# Substitutions in a minibinder against a NIPSNAP protein

The surface covered by this binder was a mostly helical patch on a NIPSNAP protein from the Bacteroidota/Chlorobiota group, where a histidine, a threonine and small alanines lay among charged side chains. Nothing here was measured at the bench: the structures and the effects on binding were all computed predictions.

The target sequence, possibly one domain of the protein: MKKFAYSFPILKDKVEKWLNFAKEVNTTRKHEFTAMHARIGVTKESWYLQETTKGYDVVVYTEAKDENFMLNFKNDDSNFSKWFRNEVAQLQDINLNTRTKMPKLVLDWEE

The starting minibinder, 84 residues long: SAIERFLTKATIEVQRRLQEVKNSPSYKELDNREEALARLASEIDALLADPGSDPGEIERLVAEYERRFDQLLAGLEEAKAALQ

Predicted complex (target, then binder):
Amino acid sequence: MKKFAYSFPILKDKVEKWLNFAKEVNTTRKHEFTAMHARIGVTKESWYLQETTKGYDVVVYTEAKDENFMLNFKNDDSNFSKWFRNEVAQLQDINLNTRTKMPKLVLDWEE
Amino acid sequence: SAIERFLTKATIEVQRRLQEVKNSPSYKELDNREEALARLASEIDALLADPGSDPGEIERLVAEYERRFDQLLAGLEEAKAALQ
């Protein structure tokens, strides 16, 4: 399994809606969210809310089979994934139509 | 809970098998059944998280989930065999 971390700004005044979205996928849509992750090759994912001098960012930690998980996410045709991407596009500063350059892992400490 | 862990593992397994039969003429029908099953699993988890929910209703929905899960696995196996 490979480890990935990435972040996107949350759009202005969207933090509360973003928190409600996170709650929804972790509760009332949890198994649809699970199915999406299985389809795209993701086995673990955490979302963090980070306050910055410019506003708020979501910081994501993902463990996936390989680096293709983001392309698989963007191309997944399920109804849930279409809804999910639409929500992300309304809440986060991300262009889902362009290639996302992933941060490089430079330190990976474990006990 | 044991039920939540079962539902998660079942969802992942169905998806793995569904991907094996992506080229089957049955794929769209099986995919629709998986989507409905994932929604039922989410409904069961919502009831499990609600302290006011009826344990009998949870048991009934879990039994229904297991029936539909077994039927879907059989359909997936049939579709896989037909592709070989």

On the binder's first helix, Glu4 formed a salt bridge with target Lys30, while Thr11, Ile12 and Gln15 lay along the target's Thr34, Ala35, Ala38 and Arg39. On its second helix, Ala38, Arg39, Ala41, Ser42 and Asp45 gathered around target His31 and Glu32, and Glu35 hydrogen-bonded to target Asn79. Each variant was built from, and compared with, the best design so far, called the baseline.

## Serine 42 to asparagine

Changing serine 42 to asparagine left predicted binding essentially unchanged. The serine had rested against target Arg29 and hydrogen-bonded to the backbone of His31; asparagine's amide also reached the backbone of target Thr28 and Lys30. Any benefit may have been offset, since binder Glu4 lost its salt bridge and binder Glu35 approached the similarly charged target Glu32. The starting design remained the baseline.

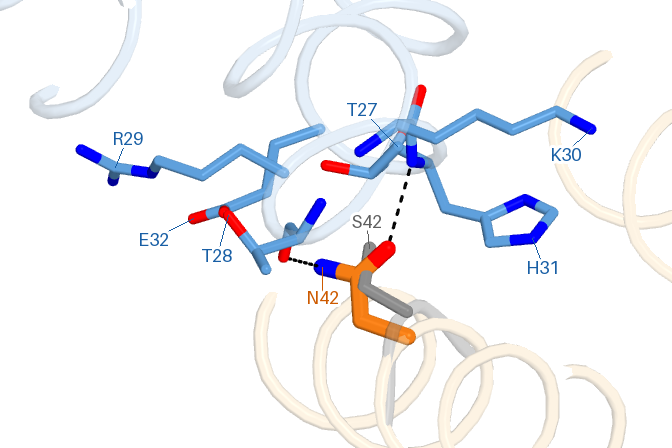
Serine 42 (gray) to asparagine (orange), with target residues Thr27 through Glu32 in blue. In every panel, a dashed line is a polar contact in that particular model; the discussion ignores those that don't recur across predictions.

## Glutamines 15 and 19 to aspartate

With glutamines 15 and 19 both changed to aspartate, predicted affinity fell sharply. Gln15 had lain against target Ala35, Ala38 and Arg39, while Gln19 only grazed Arg39. The variant could not be placed reliably and was dropped. Aspartate is a poor helix former, which may have mattered, but neither substitution was tested alone.

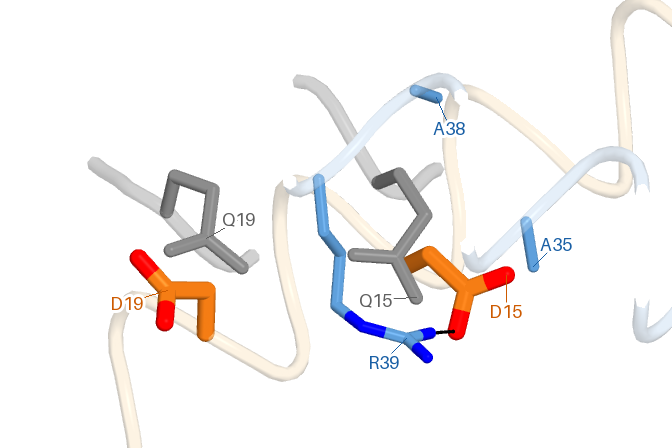
Glutamines 15 and 19 to aspartate, beside target Ala35, Ala38 and Arg39.

## Glutamine 15 to glycine and glutamate 35 to glutamine

Combining glutamine 15 to glycine with glutamate 35 to glutamine made the modelled interaction weaker. One substitution removed the side chain facing target Ala35, Ala38 and Arg39; the other neutralized the partner of target Asn79. No dependable complex emerged, and their contributions could not be separated. The pair was set aside.

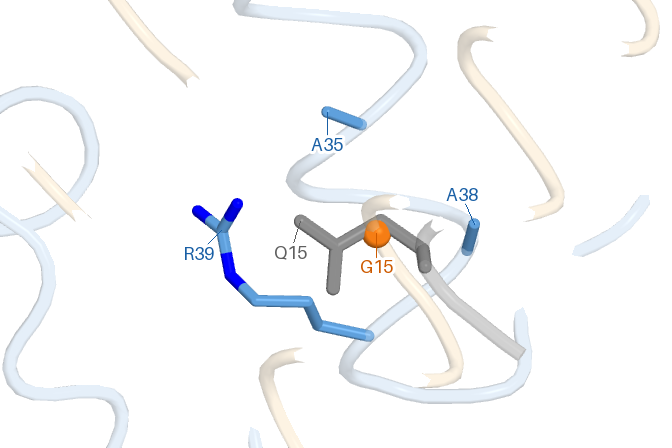
Glutamine 15 to glycine, with target Ala35, Ala38 and Arg39.

## Glutamate 4 to tryptophan

The substitution of glutamate 4 to tryptophan was expected to reduce affinity. An uncharged ring cannot replace a salt bridge to target Lys30, a plausible cost in this baseline, although the variant's placement was too uncertain to confirm it. Glu4 stayed.

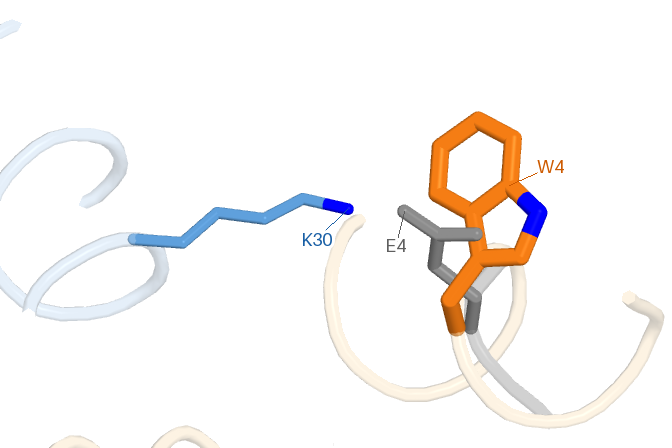
Glutamate 4 to tryptophan, near target Lys30.

## Glutamine 15 to glutamate and glutamine 19 to tyrosine

Predicted affinity was lower after changing glutamine 15 to glutamate and glutamine 19 to tyrosine. Both glutamines had been near target Arg39, which could in principle pair with an acid or stack against an aromatic ring. The prediction offered no trustworthy arrangement showing either, and the baseline stood.

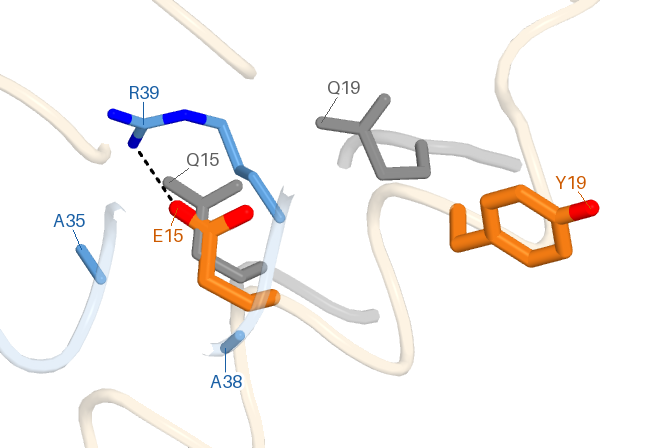
Glutamine 15 to glutamate and glutamine 19 to tyrosine, opposite target Ala35, Ala38 and Arg39.

## Glutamine 15 to tryptophan

Changing glutamine 15 to tryptophan greatly reduced predicted binding. Glutamine had already touched target Ala35, Ala38 and Arg39, so there may have been no room for a rigid double ring. The new contacts could not be established, and the variant was discarded.

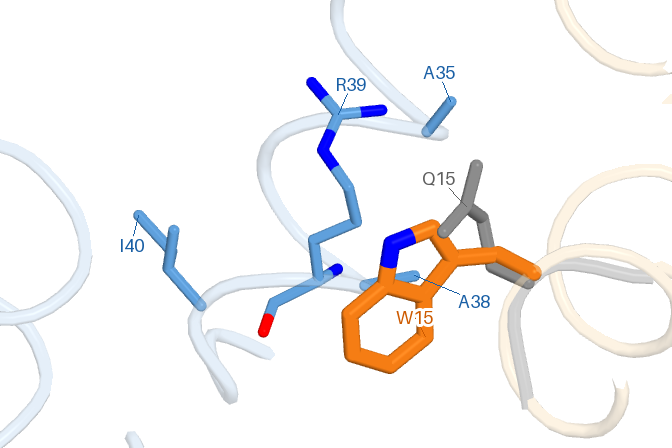
Glutamine 15 to tryptophan, superimposed on the baseline's pose, with target Ala35, Ala38, Arg39 and Ile40.

## Glutamate 34 to aspartate and alanine 41 to serine

Together, glutamate 34 to aspartate and alanine 41 to serine weakened the modelled interaction. On the second helix, Glu34 had only brushed target Ala35, while Ala41 sat against target His31. Both replacements favor helices less than the originals, but without a reliable complex the cause remained open. Neither was kept.

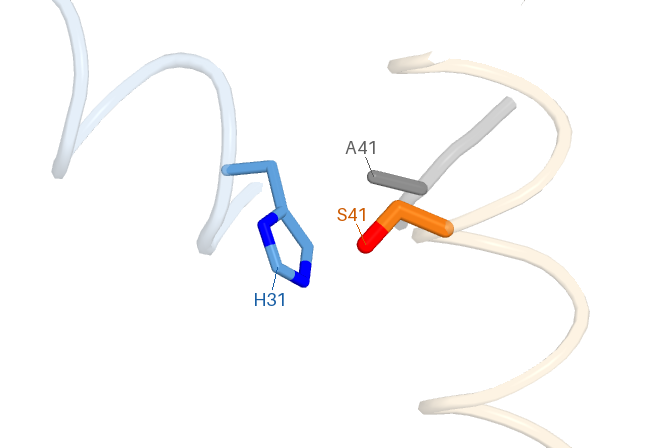
Alanine 41 to serine, next to target His31.

## Alanine 38 to phenylalanine

Predicted affinity rose when the binder's alanine 38 was changed to phenylalanine. The ring retained alanine's contacts with target His31 and Glu32 and extended to Ala35. Binder Thr11 now touched and hydrogen-bonded to target His31, and binder Gln19 settled against target Arg39.

Broader coverage of the target helix apparently outweighed the losses: Glu4's salt bridge, binder Gln15's contact with target Arg39, and binder Arg39's contact with target Glu32. This variant became the baseline.

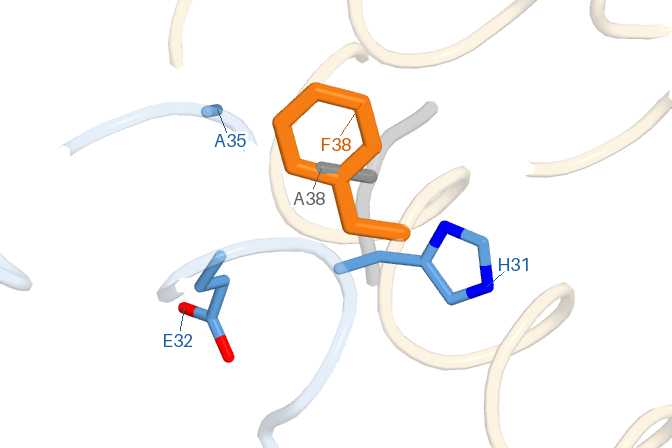
Alanine 38 to phenylalanine, with target His31, Glu32 and Ala35.

## Glutamine 15 to valine

Changing glutamine 15 to valine lowered predicted affinity. Valine touched target Ala35 and Ala38, as glutamine had, and added Arg39, so the contacts did not explain the decline. Its branching close to the backbone may have suited this helical position poorly. The baseline was retained.

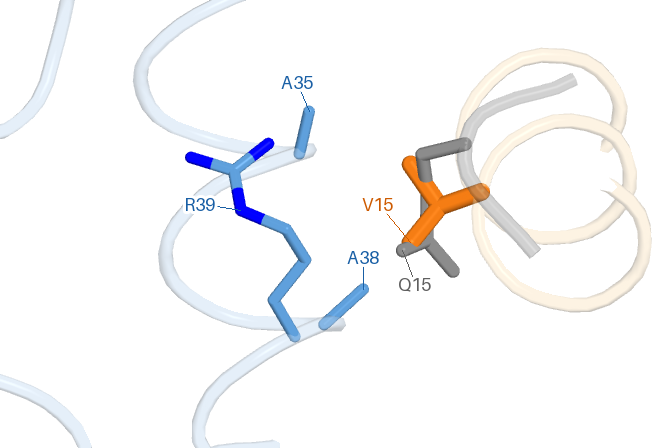
Glutamine 15 to valine, facing target Ala35, Ala38 and Arg39.

## Threonine 11 to isoleucine

The modelled interaction became much weaker on changing threonine 11 to isoleucine. Threonine had fitted against target His31, Thr34 and Ala35 while hydrogen-bonding to the histidine. Isoleucine is similarly branched but lacks a hydroxyl, suggesting that this bond mattered. The variant had no well-defined binding position and was not adopted.

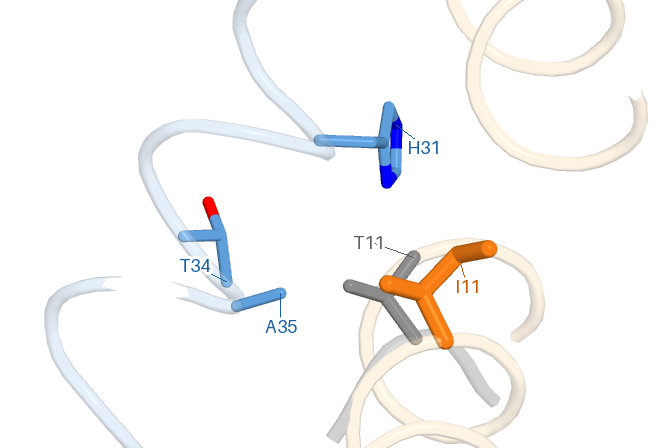
Threonine 11 to isoleucine, overlaid on the baseline's pose, with target His31, Thr34 and Ala35.

## Threonine 11 and alanine 41 to asparagine

Changing both threonine 11 and alanine 41 to asparagine brought a steep fall in predicted affinity. The original residues had met target His31 from different helices, and larger amides may have crowded it. The variant's geometry was uncertain, however, and neither substitution could be singled out. Both were dropped.

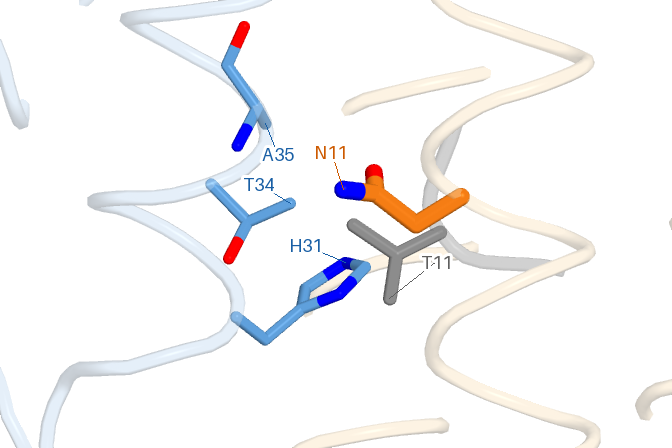
Threonine 11 to asparagine, beside target His31, Thr34 and Ala35.

## Phenylalanine 38 to glutamine

Predicted binding was greatly reduced by changing phenylalanine 38 to glutamine. Glutamine still touched target His31 and Glu32 but missed Ala35, and binder Thr11 lost its hold on His31. Renewed contact between binder Gln15 and target Arg39 did not compensate, nor did separating binder Glu35 from target Glu32. The ring probably both covered surface and helped align Thr11, and it was retained.

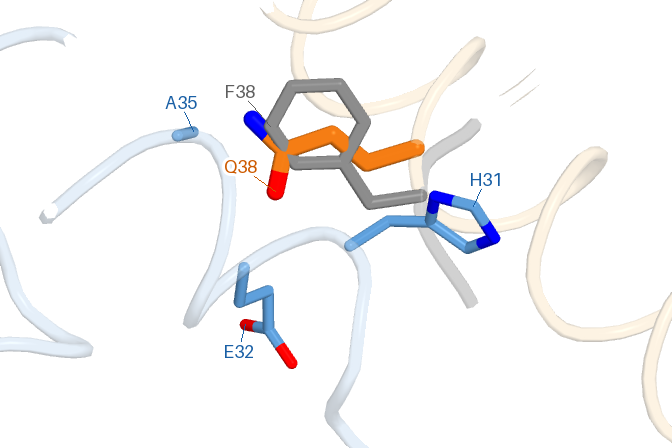
Phenylalanine 38 to glutamine, with target His31, Glu32 and Ala35.

## Glutamine 15 to glycine

Made alone, the substitution of glutamine 15 to glycine greatly improved predicted binding. Glutamine had pressed against target Ala35 and Ala38, whereas glycine only skimmed Ala35 and Arg39. Elsewhere, binder Arg16 reached target Ala38, and binder Tyr27 met the target's loop, touching Asp77 and hydrogen-bonding to the Ser78 backbone. Binder Ser42 lost its packing against target Thr28, and binder Asp45 a salt bridge with target Lys30.

Removing the side chain may have let the binder settle toward the loop. Glycine's earlier failure came alongside a substitution at position 35 and without Phe38, and either difference could have mattered. Gly15 was carried forward.

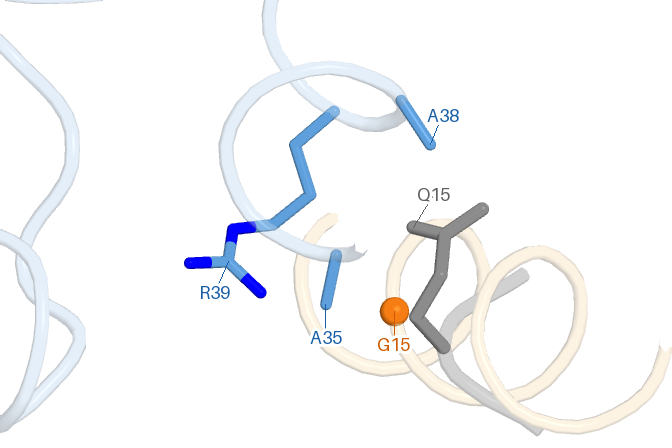
Glutamine 15 to glycine, opposite target Ala35, Ala38 and Arg39.

## Leucine 18 to glutamine and serine 42 to asparagine

Pairing leucine 18 to glutamine with serine 42 to asparagine made the modelled interaction stronger. On the first helix, leucine had scarcely reached target Arg39; glutamine lay against it and formed a hydrogen bond, as an amide oxygen readily does with arginine. Ser42 had bonded to the backbone of target Thr28, and asparagine added bonds to Glu32 and the backbone of Lys30 and His31.

Binder Ile12 and Arg16 lost their packing against target Ala38, as did binder Asp31 against target Asn79. Both substitutions entered the baseline, though this variant alone could not apportion the credit.

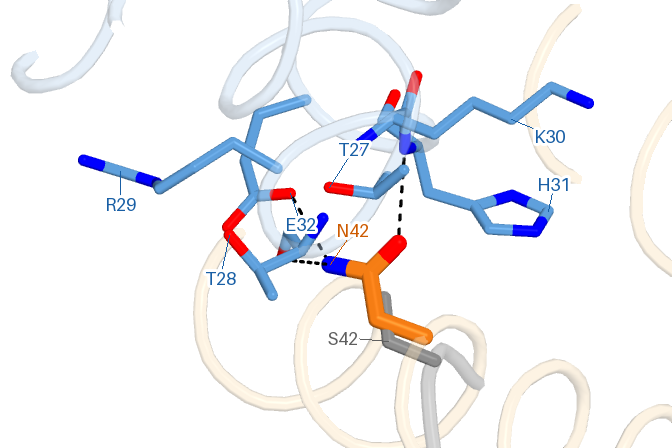
Serine 42 to asparagine, alongside target Thr27 through Glu32.

## Threonine 11 to isoleucine on the updated baseline

In this background, changing threonine 11 to isoleucine made predicted affinity far lower. Isoleucine preserved the packing against target His31, Thr34 and Ala35, and binder Asp45 gained packing against His31, but threonine's hydrogen bond was gone. That pointed more directly to the hydroxyl's importance, although extra bulk may also have contributed. Thr11 stayed.

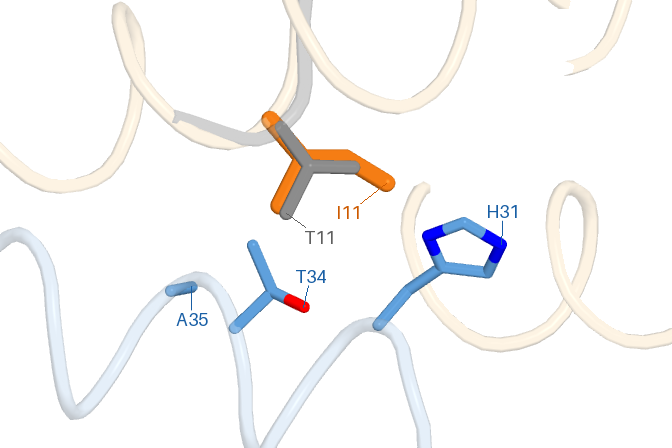
Threonine 11 to isoleucine, with target His31, Thr34 and Ala35.

## Asparagine 42 to serine

Returning asparagine 42 to serine left predicted affinity about the same. Of asparagine's network, only the hydrogen bond to the backbone of target Thr28 survived, so the extra contacts apparently added little. This suggested that Gln18 accounted for the earlier paired gain. The baseline kept Asn42.

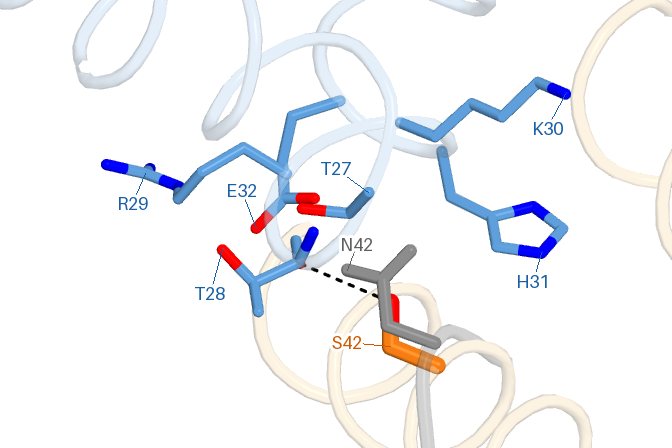
Asparagine 42 to serine, beside target Thr27 through Glu32.

## The resulting design

The best design combined glutamine 15 to glycine, leucine 18 to glutamine, alanine 38 to phenylalanine and serine 42 to asparagine. Its predicted affinity was far higher than the starting design's, and its interface was modelled with confidence.

Its sequence: SAIERFLTKATIEVGRRQQEVKNSPSYKELDNREEALFRLANEIDALLADPGSDPGEIERLVAEYERRFDQLLAGLEEAKAALQ

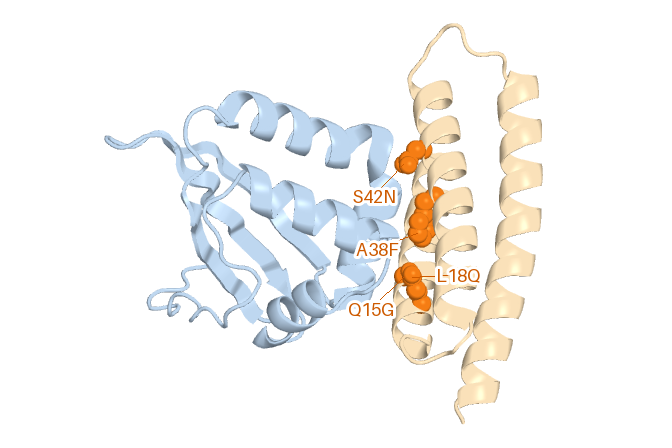
The whole complex, with the target pale blue, the binder pale orange and the side chains that differ from the start as orange spheres.

## What this target wants from a binder

The predictions favored surrounding target His31 with a small hydroxyl-bearing threonine at binder position 11 and an aromatic ring at 38, accompanied by Ala41 and a hydrogen bond from Asp45. With Phe38 present, they preferred glycine at 15, opposite the target's alanines, and apparently an amide at 18 to engage target Arg39. Binder Tyr27, Asp31, Asn32 and Glu35 covered target Asp77 through Asn79, though none was tested alone. Position 42 accepted serine or asparagine about equally, so additional hydrogen bonds did not guarantee higher predicted affinity.

The predictions argued against isoleucine at 11, glutamine in place of the ring at 38, and bulky or branched residues at 15. Acidic residues at 15 also fared poorly, though they were tried only in paired substitutions.